User: How can a small helical binder grip a site that mixes exposed loop backbone, hydrophobic side chains and positive charges? The target is a Phytophthora polyprotein, possibly just one domain of it.

Target sequence: MGIFRFNDGQDKELLRELITKKPFAAAYGETMQSWGSVAAALSQAIGVEVYTKQVRDRLAVLMKNLAAGERRSAIGSGIEESLDANDVQSHYDEINGLVSKYAALESMHLQHKRTQAIKRSAKQRTSMSVPPGP

Starting minibinder: SDAILKRIKELASKYGDEGWEVYDEVALKVNEENTFPPNADMKVSDFSEKQYKRMLKLVKKELKKLKKKLEAEANQ

A model of the two together, with the target as the first chain:
Amino acid sequence: MGIFRFNDGQDKELLRELITKKPFAAAYGETMQSWGSVAAALSQAIGVEVYTKQVRDRLAVLMKNLAAGERRSAIGSGIEESLDANDVQSHYDEINGLVSKYAALESMHLQHKRTQAIKRSAKQRTSMSVPPGP
Amino acid sequence: SDAILKRIKELASKYGDEGWEVYDEVALKVNEENTFPPNADMKVSDFSEKQYKRMLKLVKKELKKLKKKLEAEANQ
Repeated sequence: MGIFRFNDGQDKELLRELITKKPFAAAYGETMQSWGSVAAALSQAIGVEVYTKQVRDRLAVLMKNLAAGERRSAIGSGIEESLDANDVQSHYDEINGLVSKYAALESMHLQHKRTQAIKRSAKQRTSMSVPPGP
Repeated sequence: SDAILKRIKELASKYGDEGWEVYDEVALKVNEENTFPPNADMKVSDFSEKQYKRMLKLVKKELKKLKKKLEAEANQ
């Protein structure tokens, strides 16, 4: 068995599964099953068996690439020299769009959790001391 | 083996939601260290004693980092 590498189509499929299954939002105690579900669905979709570590490692690379691309865009754009370069840039933009969508969903989830924690702390400060529940 | 898992849960429970996030992330890491192919239905209750000992070690390490982070934030 050779070393597996994701191609552009497989990257897109990975990101679609992540956006659908949202493993960052798994209920407490279900995180492993959620990531396992992503890996299983992706394996079926691309016809190659991949595991949660490969999924998570690839997502980290794609997130890093998004951040690097945003820095390049902020500095300025070069002129594309060929039609092949435009095709490559189009794939890069589509993948980055999906990564950005996943990142936004994750960020919204973390913000929601933070807001709920702040509300719980505020309630404890503004009410009479109440014994903890059962 | 059930005693080790009980200890891991006790440690995580001291830190609320953030402690349980450590529990879940460590469980995922331990499962990935020993899984080819990973079982999508794998649960922490299915871990071997070796995996529980590994998980306990990692949970302690990460909760120590979390404690330092929370103490630093409280002192600001």

Expert: It has to cover nonpolar surface while giving new partners to the polar groups it takes away from water. All structures and binding outcomes here are computed, not measured. Each mutant is built on and compared with the best design so far, called the reference.

User: Binder Leu28, in helix 2, rests against target Met32, Trp35 and Arg56. Is L28Y a downgrade from the starting reference?

Expert: Yes, a predicted downgrade. No reliable bound arrangement emerges, perhaps because tyrosine is too bulky for that space.

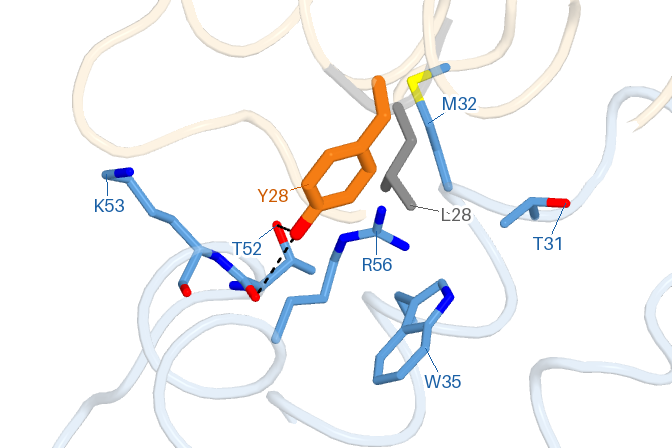
L28Y, with the old side chain gray, the new one orange, and target residues including Met32, Trp35 and Arg56 blue. Here and below, any dashes link polar atoms that lie close in one sampled model; the description keeps to bonds found in a majority of the models.

User: Binder Met42, in a loop, lies against target Met32. How does M42H stack up?

Expert: Ahead in the predictions, so it becomes the reference. His42 only grazes Met32, but the binder shifts: its Glu21 hydrogen-bonds to target Tyr28 and its Tyr23 meets target Gly29, while its Glu25 loses a salt bridge to target Arg56. The gain may come from this repositioning.

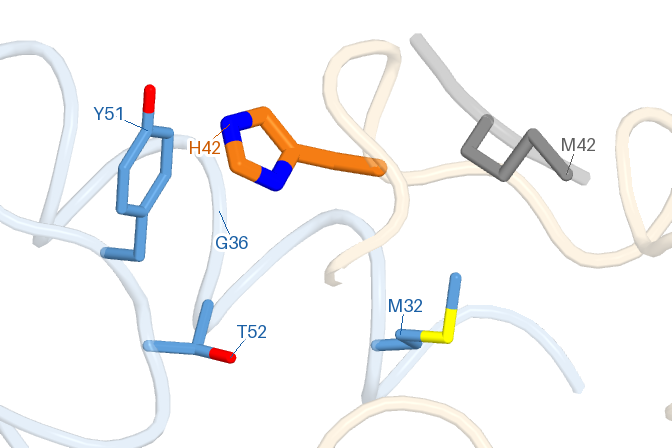
M42H beside target Met32, Gly36, Tyr51 and Thr52.

User: Binder Asp24, in helix 2, hydrogen-bonds to the backbone of target Gly29, Glu30 and Thr31, and to Thr31's side chain. Would D24H outcompete the reference?

Expert: No, it is predicted to lose badly. Histidine touches target Tyr28 and Thr31 in a shifted pose, but the hydrogen bonds vanish. Its ring probably cannot reproduce the carboxylate's grip.

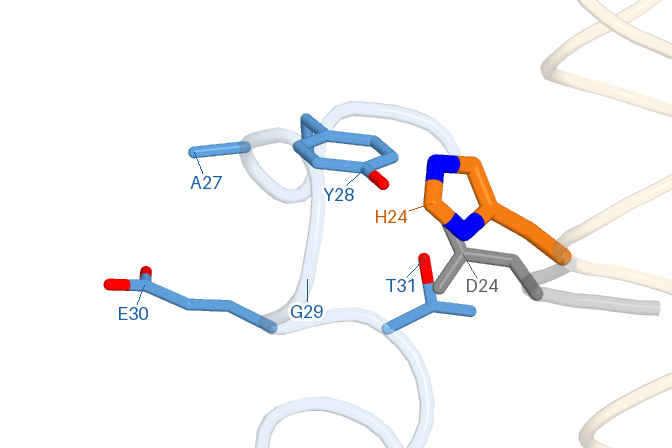
D24H beside target residues Ala27 through Thr31.

User: Binder Trp20, also in helix 2, covers target Tyr28 and Gly29. Does W20Y make the binder less sticky?

Expert: Yes, less sticky as modelled. Tyrosine keeps Tyr28 but loses Gly29, and binder Asp24 drops its bond to target Glu30. The larger ring may seat this loop better.

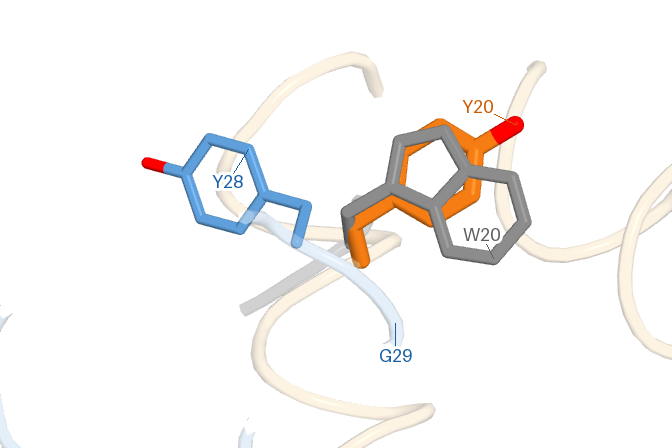
W20Y beside target Tyr28 and Gly29.

User: In helix 2, binder Glu32 contacts target Lys53 and forms a salt bridge with Arg56. Should E32V count as a downgrade?

Expert: Yes, the prediction is a step down. Valine still touches Lys53 but cannot pair with Arg56, which suggests that the charge matters.

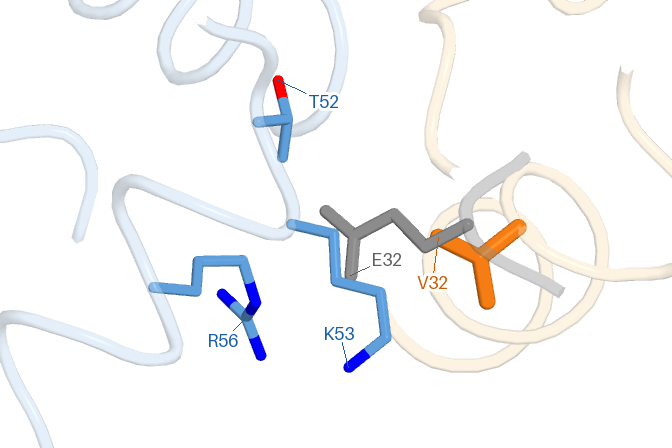
E32V beside target Thr52, Lys53 and Arg56.

User: D24S replaces the binder aspartate bonded to target Gly29 through Thr31. How does it compare?

Expert: Far behind in predicted binding, with no dependable pose. A short, neutral hydroxyl is probably a poor substitute for the charged group.

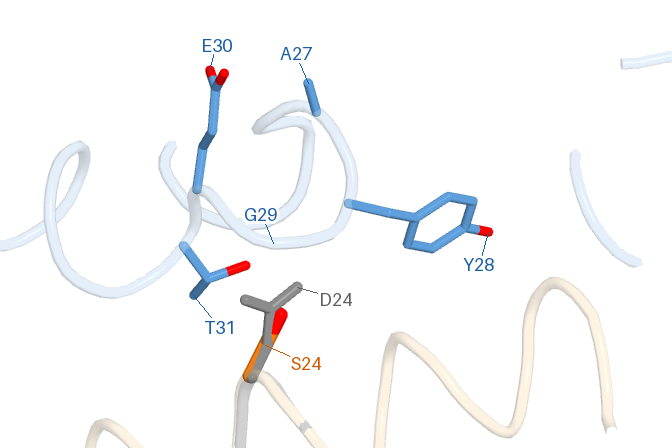
D24S laid onto the reference's pose, beside target Ala27 through Thr31.

User: Binder His42 only brushes target Met32. Would H42Q beat the reference?

Expert: No, it is expected to lose. Glutamine also just brushes Met32. The pose moves, adding contacts with target Tyr51 and Gly36 but separating binder Tyr23 from target Gly29 and binder Val44 from Met32. Position 42's own contacts don't explain the difference.

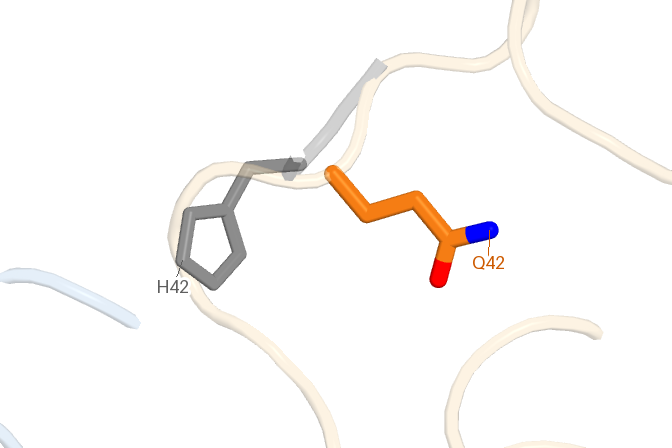
H42Q, with the old binder laid onto the new pose and no target residue near enough to draw.

User: Binder Tyr23, in helix 2, leans on target Gly29. Is the Y23S mutant less sticky?

Expert: Yes, by prediction. Serine makes no lasting target contact, the pose shifts, and binder Asp24 loses its bond to target Glu30. Glycine leaves backbone exposed, and a ring probably covers it better.

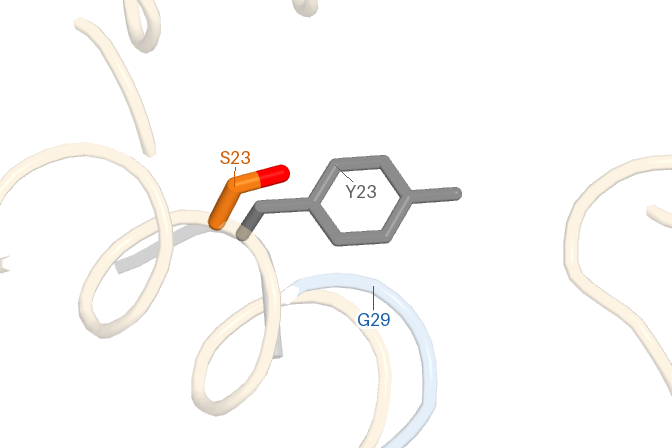
Y23S beside target Gly29.

User: With His42 in place, binder Leu28 touches target Thr31, Met32, Trp35 and Arg56. Is L28Y a downgrade in this setting?

Expert: Yes, a large predicted one. Again no convincing pose forms, consistent with a space that fits leucine but not a longer, rigid ring.

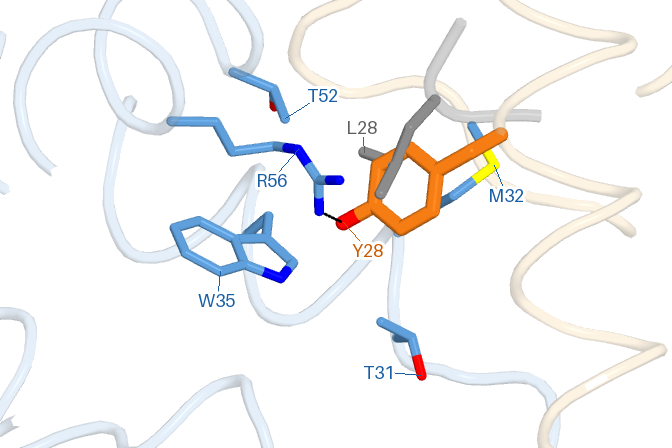
L28Y beside target Thr31, Met32, Trp35, Thr52 and Arg56.

User: E32D shortens the binder side chain that meets target Lys53 and Arg56. How does it stack up?

Expert: Ahead in modelled binding, making M42H/E32D the reference. Aspartate keeps the Lys53 contact and the Arg56 salt bridge, and binder Asn31 gains a hydrogen bond to target Thr52. The shorter acid may let its neighbour settle closer.

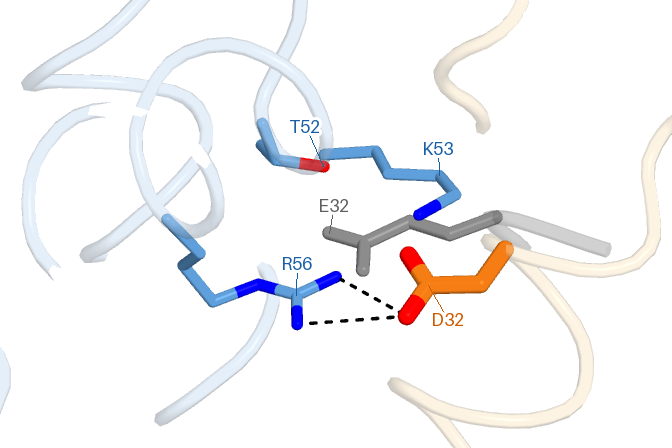
E32D beside target Thr52, Lys53 and Arg56.

User: D24Y puts an aromatic ring where binder Asp24 bonds to target Gly29 through Thr31. Would it outcompete the reference?

Expert: No, it is expected to lose heavily. The binder finds no reliable placement, plausibly because tyrosine both removes the carboxylate and crowds the loop.

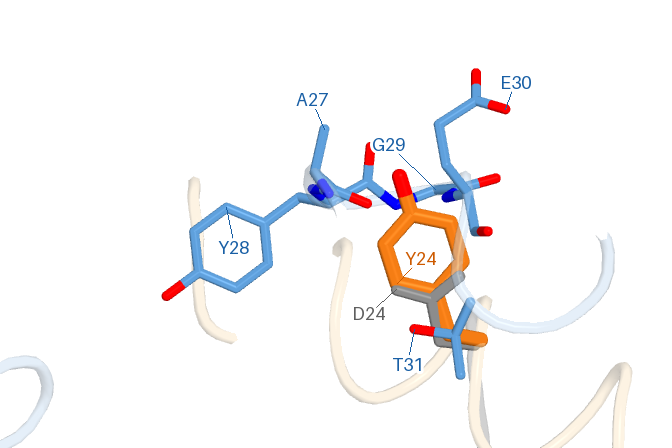
D24Y laid onto the reference's pose, beside target Ala27 through Thr31.

User: Binder Thr35 sits in a loop without a consistent target contact. Does T35P reduce stickiness?

Expert: No, the binder is predicted to become much stickier, and M42H/E32D/T35P is now the reference. Pro35 lies against target Tyr51. In the shifted pose, binder Pro38 reaches target Glu49 and Val50, and binder His42 meets target Gly36, though binder Glu21 loses its hydrogen bond to target Tyr28. Proline stacks well on aromatic rings and may also stiffen the loop in a useful shape.

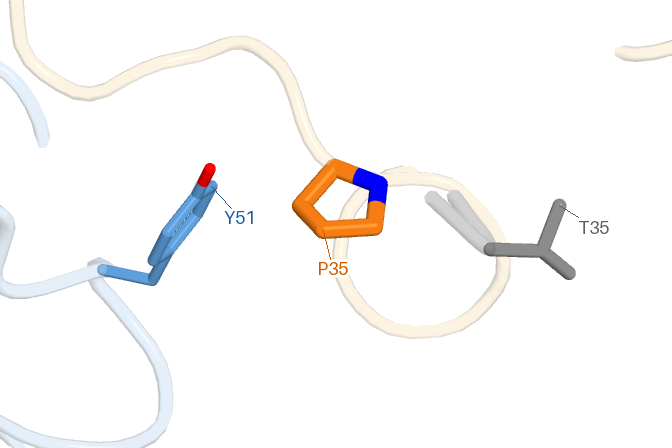
T35P beside target Tyr51, with the old binder laid onto the new pose.

User: Binder Asp17, in helix 2, touches target Tyr28. Is D17V a downgrade?

Expert: No, essentially a lateral move in the predictions, so the reference stays. Valine also touches Tyr28, while binder Leu28 loses contact with target Arg56. Charge seems dispensable at position 17.

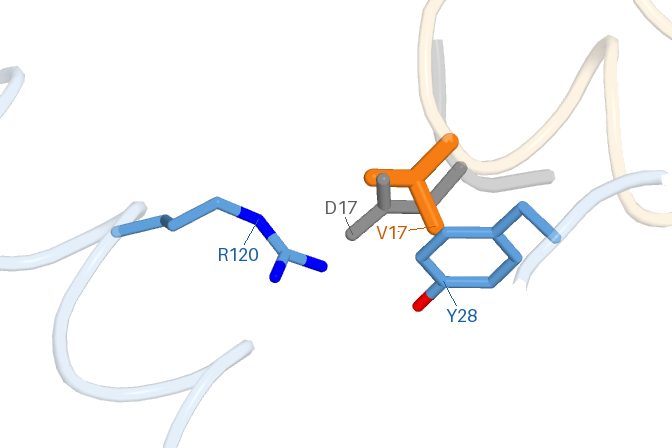
D17V beside target Tyr28 and Arg120.

User: D24L swaps binder Asp24, still bonded to target Gly29 through Thr31, for a similarly branched hydrocarbon. Where does it stand?

Expert: Far behind, as computed, with no trustworthy pose. Leucine's side chain cannot accept hydrogen bonds, so shape alone appears insufficient.

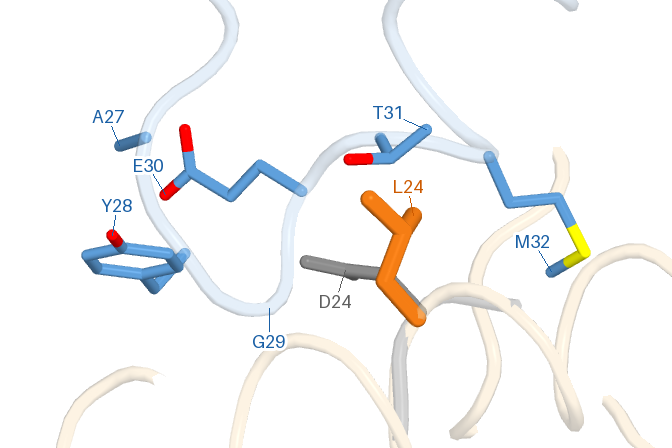
D24L laid onto the reference's pose, beside target Ala27 through Met32.

User: D24G removes that same loop-binding side chain altogether. Would it outcompete the reference?

Expert: No, it is predicted to lose. Glycine scarcely reaches target Thr31, the aspartate's hydrogen bonds are gone, and binder Asn31 loses its bond to target Thr52. The drop is smaller than for the other replacements here, perhaps because glycine puts nothing ill-fitting against the loop.

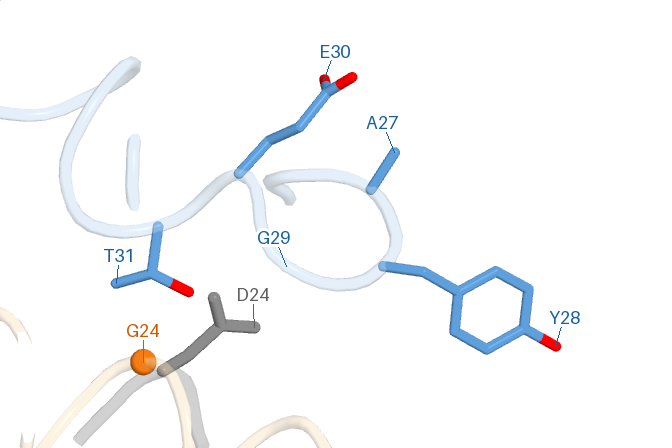
D24G beside target residues Ala27 through Thr31.

User: Y23F takes the hydroxyl off binder Tyr23, which rests on target Gly29. Does the binder become less sticky?

Expert: No, it is about equally sticky in the predictions, and the reference keeps tyrosine. Phenylalanine still covers Gly29, though binder Leu28 loses contact with target Arg56. The ring seems to matter more than the hydroxyl.

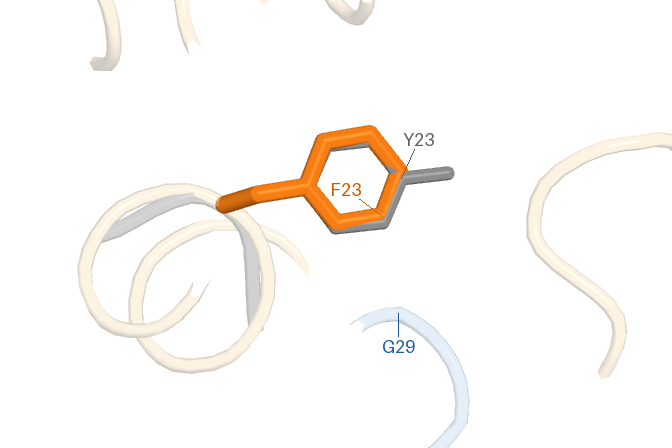
Y23F beside target Gly29.

User: Which design is best overall?

Expert: M42H/E32D/T35P, which has a confidently modelled interface and is predicted to bind far better than the start.

Final sequence: SDAILKRIKELASKYGDEGWEVYDEVALKVNDENPFPPNADHKVSDFSEKQYKRMLKLVKKELKKLKKKLEAEANQ

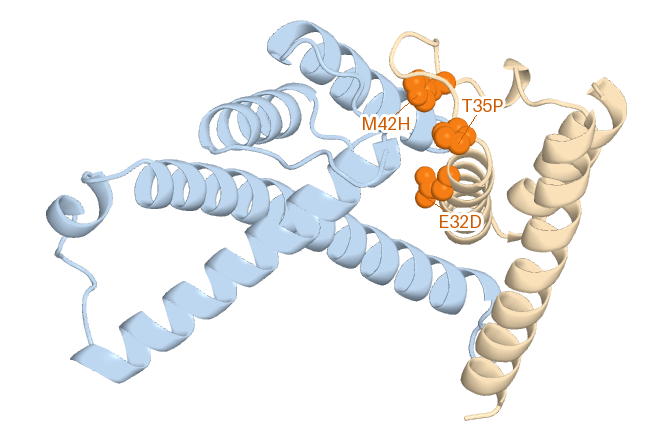
The final complex, with the target pale blue, the binder pale orange and the M42H/E32D/T35P side chains as orange spheres.

User: So what does this target want from a binder?

Expert: The predictions favor a helix anchored by Asp24, whose carboxylate bonds to target Gly29 through Thr31. Around it they favor aromatic cover for target Tyr28 and Gly29: tryptophan at binder position 20, and tyrosine or phenylalanine at 23. Position 17 accepts either aspartate or valine.

Further along, they favor binder Leu28 against target Met32 and Trp35, and an acid at binder position 32 to pair with target Arg56, preferably aspartate. In the binder's loop, they favor proline at 35 against target Tyr51, and histidine over methionine or glutamine at 42, for reasons that remain unclear.

The changes to avoid, on these predictions, are replacing the binder's Asp24, putting tyrosine at 28, shrinking the ring at 20, removing the ring at 23, and trading the acid at 32 for a hydrophobic side chain such as valine.